# Nanobody mutations against a plant O-methyltransferase domain

The target is a plant O-methyltransferase dimerisation domain-containing protein from lamiids.

Target sequence: MGPSANIQLPTQAEEERNCTYAMQLMSSSVLPVVLHSTIQLDVFEILAKDKATKLSALEIVSHMPNCKNPDAATMLDRMLYVLASYSLLDCSVVKEENGVMKRVYVLGTM

Starting nanobody, numbered sequentially along the chain: EVQLVESGGGVVQPGGSLRLSCVASRIDISDDNMAWYRQTPGNQRDWLATIQDDGNPYYADSVKGRFTVSRDNAKNTVYLQMNSLRPEDTALYYCRDYYYDYWGQGTLVTVSS

Backbone model:
């Protein structure tokens, strides 16, 4: 018999909240889709060329072939931030001379 | 061996203009993406602009509307037209080819009154 099995059985409300959280986690497919998309766009190869230097999403897009979507940098930045949250990339914030902050990325140390 | 040679730097007053050139040798830039960067002492390089092999340009927000990148494949040359220059544009300016990942030695731009 495990002592933790009996000590703190969740209430019905706590069980419902825990179940809801677990279902939200299981419904999340953001990482696999983001990873597949970044591989197809050669994002990791672009970052590998500059592995000593962190790149913004806009700079990465500037090297992508056939990228005509005007929102591409914004969309890529969202994907890169997801990858950074899973430690596949390292993300930093750089303050430019004009005070504007931007996110920059480099390959993680997988 | 690939060489990129930047030129056109100099001293200019705020609000002035300069046109930088980058001449490539031993590569044909027609199939290459070409980019401009700048660097001040003690800082990492800043990306400014890229012109893709199809002529599609991209600009960093800090220079959009003031700088124009262009290419002349017949002369194997890339240009950076810099207008409305500010003191914070003072830097060493570099040209880069993406395919071979070569860098030039840079050309100095000084914007001061």
């Amino acid at each position: 018999m495990g002592p933790s099995a009996n000590i703190q059985l969740p209430t019905q409300a706590e069980e419902e909240r825990n179940c809801t959280y677990a279902m939200q986690l299981m419904s999340s497919s953001v990482l696999p889709v983001v990873l597949h998309s970044t591989i197809q766009l050669d994002v990791f190869e672009i970052l590998a060329k500059d592995k000593a230097t962190k790149l913004s999403a806009l700079e990465i897009v500037s090297h992508m072939p056939n990228c005509k979507n005007p929102d591409a940098a914004t969309m890529l930045d969202r994907m890169l931030y997801v990858l950074a949250s899973y430690s596949l990339l390292d993300c930093s914030v750089v303050k430019e001379e004009n005070g504007v902050m931007k996110r920059v990325y480099v390959l993680g140390t997988m | 061996e690939v060489q990129l040679v930047e030129s056109g730097g100099g001293v200019v007053q705020p609000g002035g203009s300069l046109r930088l050139s980058c001449v490539a040798s031993r590569i044909d830039i027609s199939d290459d993406n070409m980019a401009w960067y700048r660097q001040t002492p003690g800082n990492q390089r800043d990306w400014l602009a890229t012109i893709q092999d199809d002529g599609n340009p991209y600009y960093a927000d800090s220079v959009k509307g003031r700088f124009t990148v262009s290419r002349d494949n017949a002369k194997n040359t890339v240009y950076l037209q810099m207008n409305s220059l500010r003191p914070e544009d003072t830097a060493l300016y570099y040209c880069r080819d993406y395919y071979y990942d070569y860098w030039g030695q840079g050309t100095l731009v000084t914007v001061s009154s």

All structures and binding outcomes here are computed, not measured.

## Candidate 1

Problem: Is the T50Q variant predicted to bind less well than the starting design?

Solution: Yes, far less well. Binder T50, in CDR2, hydrogen-bonds and packs against target S62. Glutamine leaves no reliable binding pose, perhaps because it is too long for this close contact.

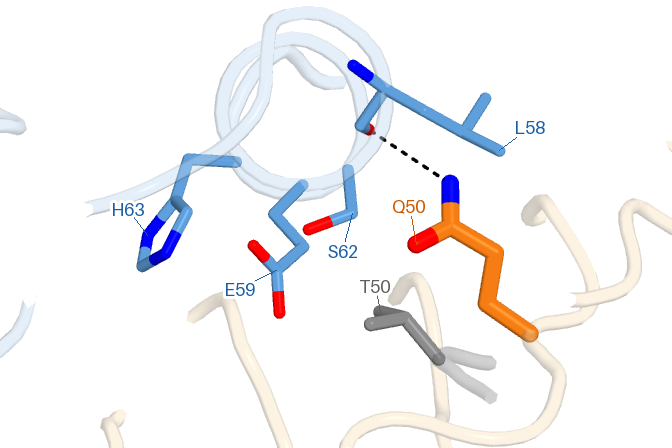
T50Q near target L58, E59, S62 and H63, with the old side chain gray, the new one orange and target residues blue. In every panel, a dashed line is a polar contact in that particular model; only those that persist from model to model count as bonds in the text.

## Candidate 2

Problem: How is T50F/Y58N/Y59R predicted to alter the interaction?

Solution: It is greatly diminished. In CDR2, T50 loses its hydroxyl, Y58 loses the ring lying against target V61 and S62, and Y59, which grazes target L58, becomes charged. The model cannot place this candidate reliably, and no mutation can be singled out.

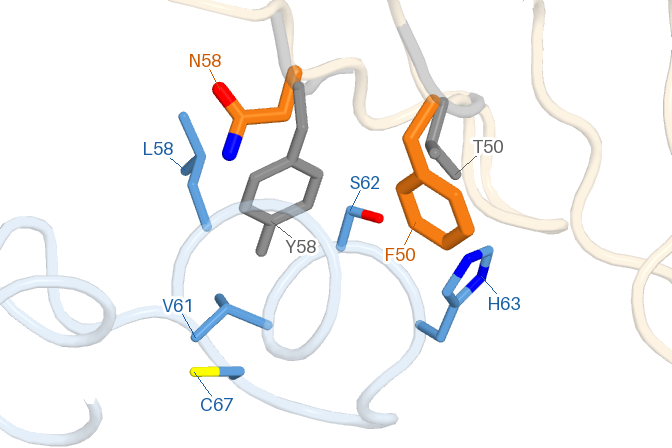
T50F and Y58N, overlaid on the earlier pose, near target V61, S62 and C67.

## Candidate 3

Problem: Would R96I be a predicted gain or loss for binding?

Solution: A loss. Binder R96, in CDR3, forms a salt bridge with target D50. Uncharged isoleucine cannot, which may explain why the pose becomes uncertain.

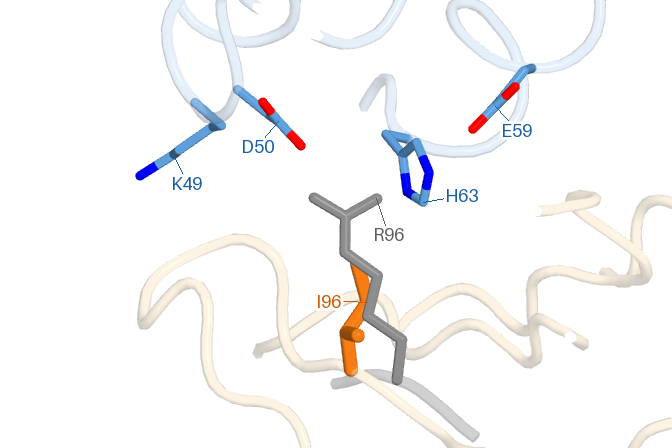
R96I near target K49 and D50.

## Candidate 4

Problem: How does R96H/Y98M alter modelled recognition of the target?

Solution: Recognition worsens sharply, with no dependable pose. Histidine, short and mostly neutral, probably cannot replace the salt bridge to target D50. Methionine also removes the CDR3 ring resting on target K49 and H63.

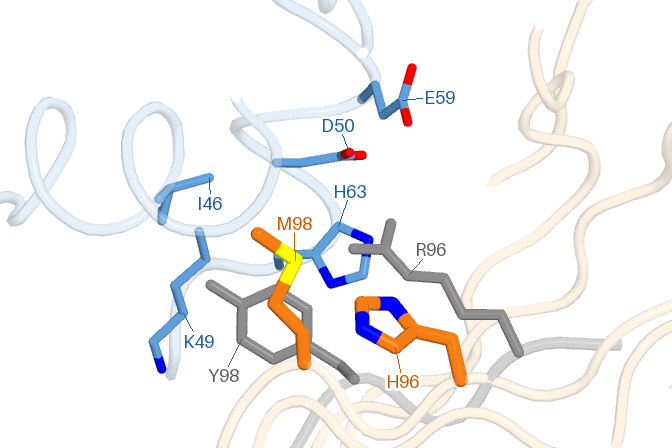
R96H and Y98M near target K49, D50 and H63.

## Candidate 5

Problem: What does Q52Y/D54T/Y59F do to predicted affinity?

Solution: It lowers it greatly, and the pose is unresolved. Binder Q52 hydrogen-bonds to the target backbone at S62 and M64, while D54 and Y59 only brush target K68 and L58. Losing glutamine is a plausible cause, though it is not isolated here.

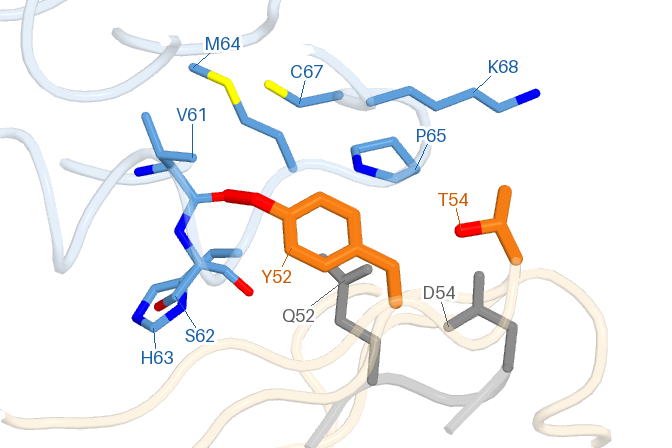
Q52Y and D54T near target S62, M64 and K68.

## Candidate 6

Problem: Is T50V/Y58F/Y98M expected to bind less well than the best design so far?

Solution: Yes, much less well. Valine keeps threonine's shape but cannot hydrogen-bond to target S62. The binder also gives up the Y58 hydroxyl near target C67 and the Y98 ring. Without a trustworthy pose, their effects cannot be separated.

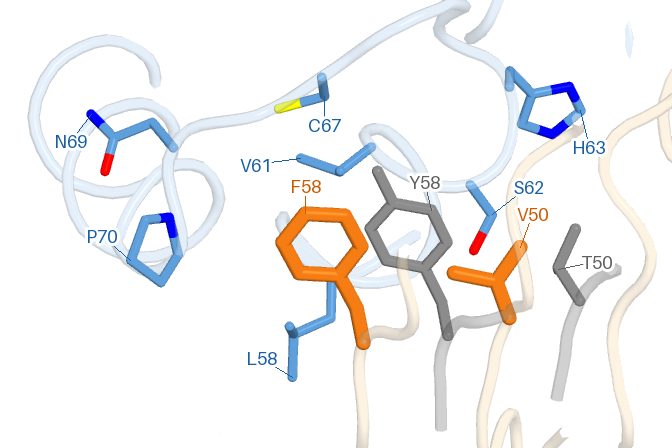
T50V and Y58F near target V61, S62 and C67.

## Candidate 7

Problem: How is Q52H predicted to alter the interaction?

Solution: It is greatly diminished, and no convincing pose emerges. A rigid histidine ring probably cannot reach the target backbone at S62 and M64 as glutamine's flexible amide does.

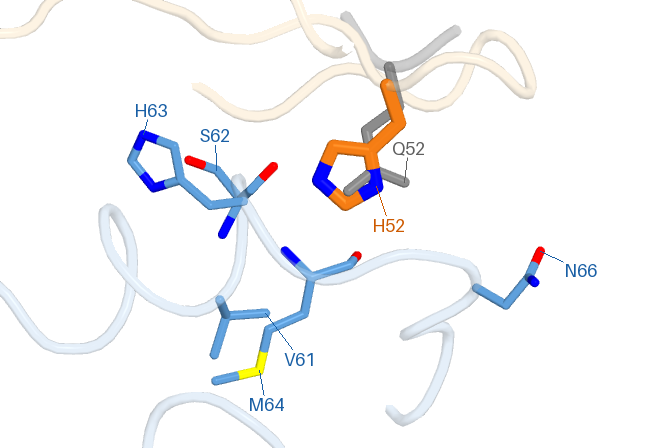
Q52H near target S62, H63 and M64.

## Candidate 8

Problem: Would N33R be a predicted gain or loss for binding?

Solution: A large loss. Binder N33, in CDR1, only skims target S62 and H63, so lost contacts explain little. Arginine may be too bulky here, but the pose is too uncertain to tell.

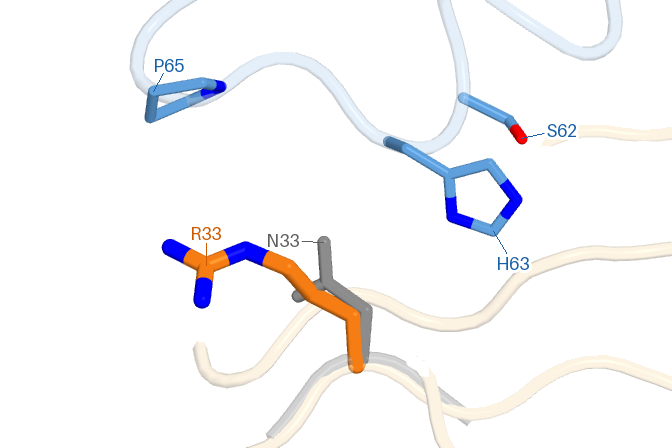
N33R, overlaid on the earlier pose, near target S62 and H63.

## Candidate 9

Problem: How does A35T alter modelled recognition of the target?

Solution: Recognition improves. Binder A35, in CDR1, has no lasting target contact, whereas threonine just reaches target H63. It may fill a small gap, though so light a touch is an incomplete explanation. A35T is carried forward.

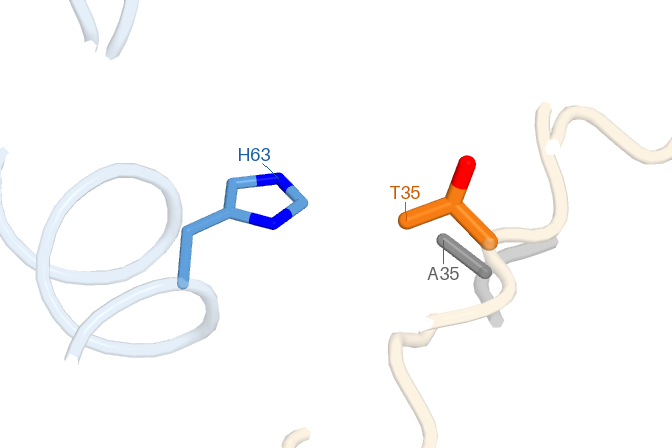
A35T near target H63.

## Candidate 10

Problem: What does T35A/Q52T/Y100D do to predicted affinity?

Solution: It lowers it greatly. T35A undoes the previous gain, and the shorter T52 loses the hydrogen bonds to target S62 and M64. Binder position 100 has no steady contact either way. New contacts, from binder N33 to the target S62 backbone and binder D101 to target K49, apparently cannot compensate.

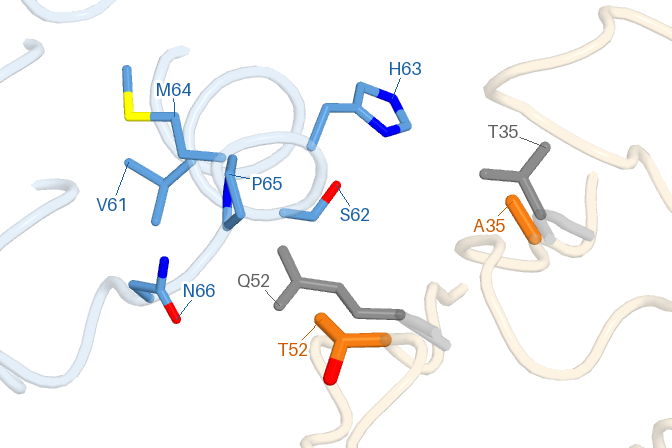
Q52T and T35A near target S62, H63 and M64.

## Candidate 11

Problem: Is Y58F/Y100N expected to bind less well than the best design so far?

Solution: No, better. Binder F58 gives up tyrosine's hydrogen bond to the target C67 backbone but extends its packing from V61 and S62 to K68 and P70. Binder Q52 gains hydrogen bonds to that backbone and to K68.

In the framework, R45 now meets target T53, while Y37 loses its bond to target E59. N100 makes no steady contact, so snugger ring packing is a plausible but unisolated cause. Both mutations are kept.

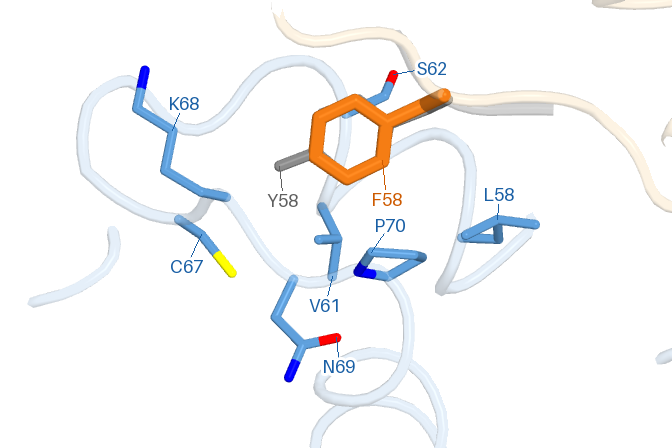
Y58F near target V61, S62, C67, K68 and P70.

## Candidate 12

Problem: How is N33S/D53S/Y99D predicted to alter the interaction?

Solution: It is enhanced, although the contacts do not show why. Binder S33 merely grazes target S62, and position 53 stays out of steady contact. D99 loses the backbone hydrogen bond Y99 made to target K49, though its negative charge may suit that lysine. All three are carried forward.

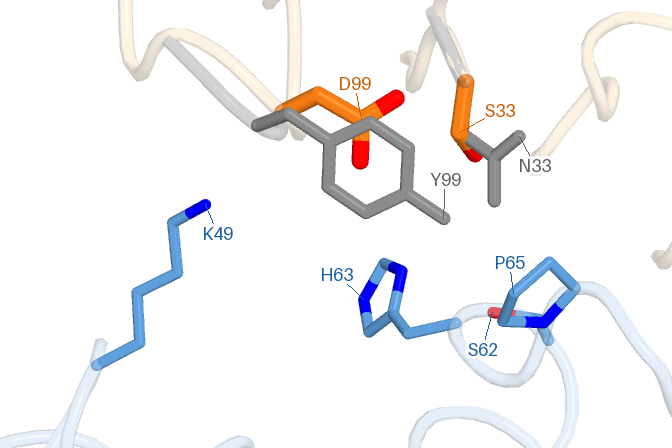
Y99D and N33S near target K49, S62 and H63.

## Candidate 13

Problem: Would Y98S be a predicted gain or loss for binding?

Solution: A large loss. Serine keeps the backbone hydrogen bond to target K49 but loses the packing on K49 and H63, suggesting that the ring matters. Binder W47 and D101 also lose packing on target S62 and K49, respectively, although binder Y37 regains its bond to target E59.

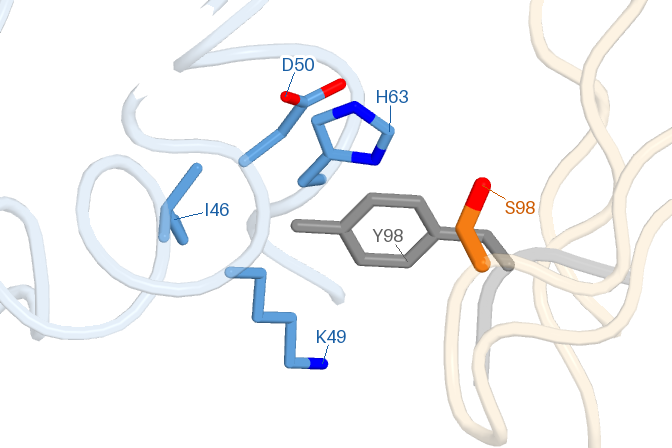
Y98S near target K49 and H63.

## Candidate 14

Problem: How does F58Y/Y98F alter modelled recognition of the target?

Solution: Recognition worsens. Binder Y58 recovers its bond to the target C67 backbone but stops packing on K68 and P70, and binder N56 loses hold of K68. F98 keeps tyrosine's contacts and adds target I46. The reversion at 58 therefore looks the likelier cause, though neither mutation is tested alone.

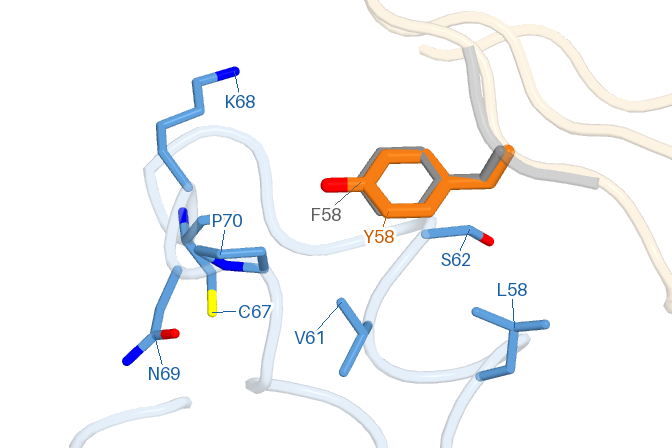
F58Y near target C67, K68 and P70.

## Candidate 15

Problem: What does D101G do to predicted affinity?

Solution: It lowers it. Binder D101, in CDR3, lies against target K49, where a negative charge should be welcome. Glycine removes that contact and may loosen the loop, since binder Y98 loses its backbone bond to K49. Contacts gained with target H63, E59 and D50 apparently fall short.

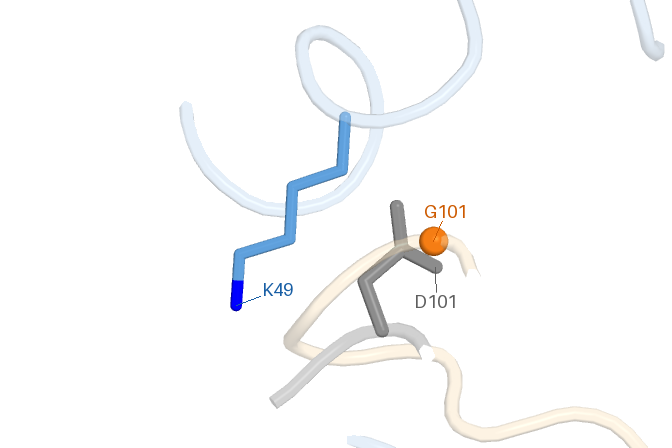
D101G near target K49.

## Candidate 16

Problem: Is S33K/D54G/Y98M expected to bind less well than the best design so far?

Solution: Yes, far less well. G54 loses aspartate's salt bridge to target K68, and binder Q52 and N56 also let go of that lysine. M98 keeps its backbone bond to target K49 but packs only on H63, which binder K33 now also meets. Weaker contact with both target lysines may explain the drop.

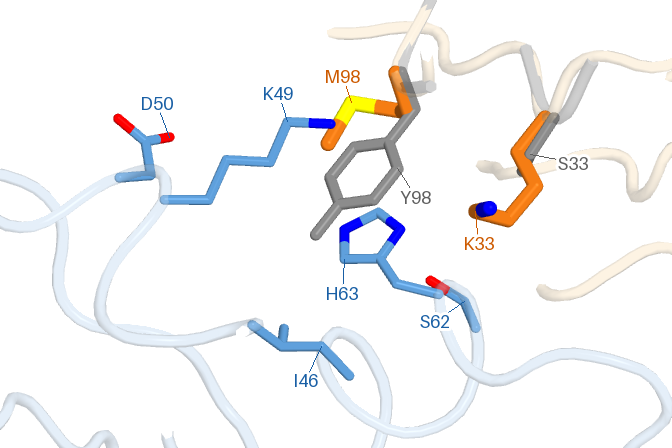
Y98M and S33K near target K49, S62 and H63.

## What the target wants

The best design overall is candidate 12, which carries N33S/A35T/D53S/Y58F/Y99D/Y100N. It is predicted to bind far better than the start, with a confidently modelled interface.

Final sequence: EVQLVESGGGVVQPGGSLRLSCVASRIDISDDSMTWYRQTPGNQRDWLATIQSDGNPFYADSVKGRFTVSRDNAKNTVYLQMNSLRPEDTALYYCRDYDNDYWGQGTLVTVSS

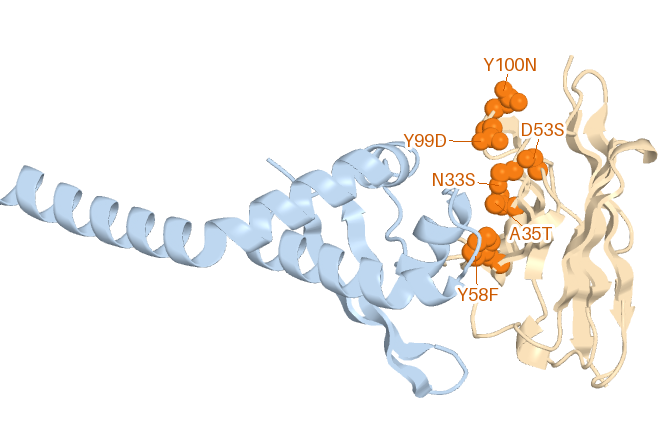
The final complex, with the target pale blue, the binder pale orange and mutated side chains as orange spheres.

Along the target helix spanning L58 to H63, the predictions favor a small hydroxyl at binder T50 and a flexible amide at Q52, with framework W47 packing alongside. Around target K68, they favor designs with a plain aromatic ring at binder F58, an acid at D54 and an amide at N56. At target K49 and D50, they favor a positive charge at binder R96, an aromatic ring at Y98 and an acid at D101. In CDR1, threonine is preferred to alanine at 35.

The predictions argue against long, basic side chains at binder 33, replacing T50 or Q52, and stripping away the charge at 96, the ring at 98 or the side chain at 101. Several of these lessons rest on combined mutations and remain tentative.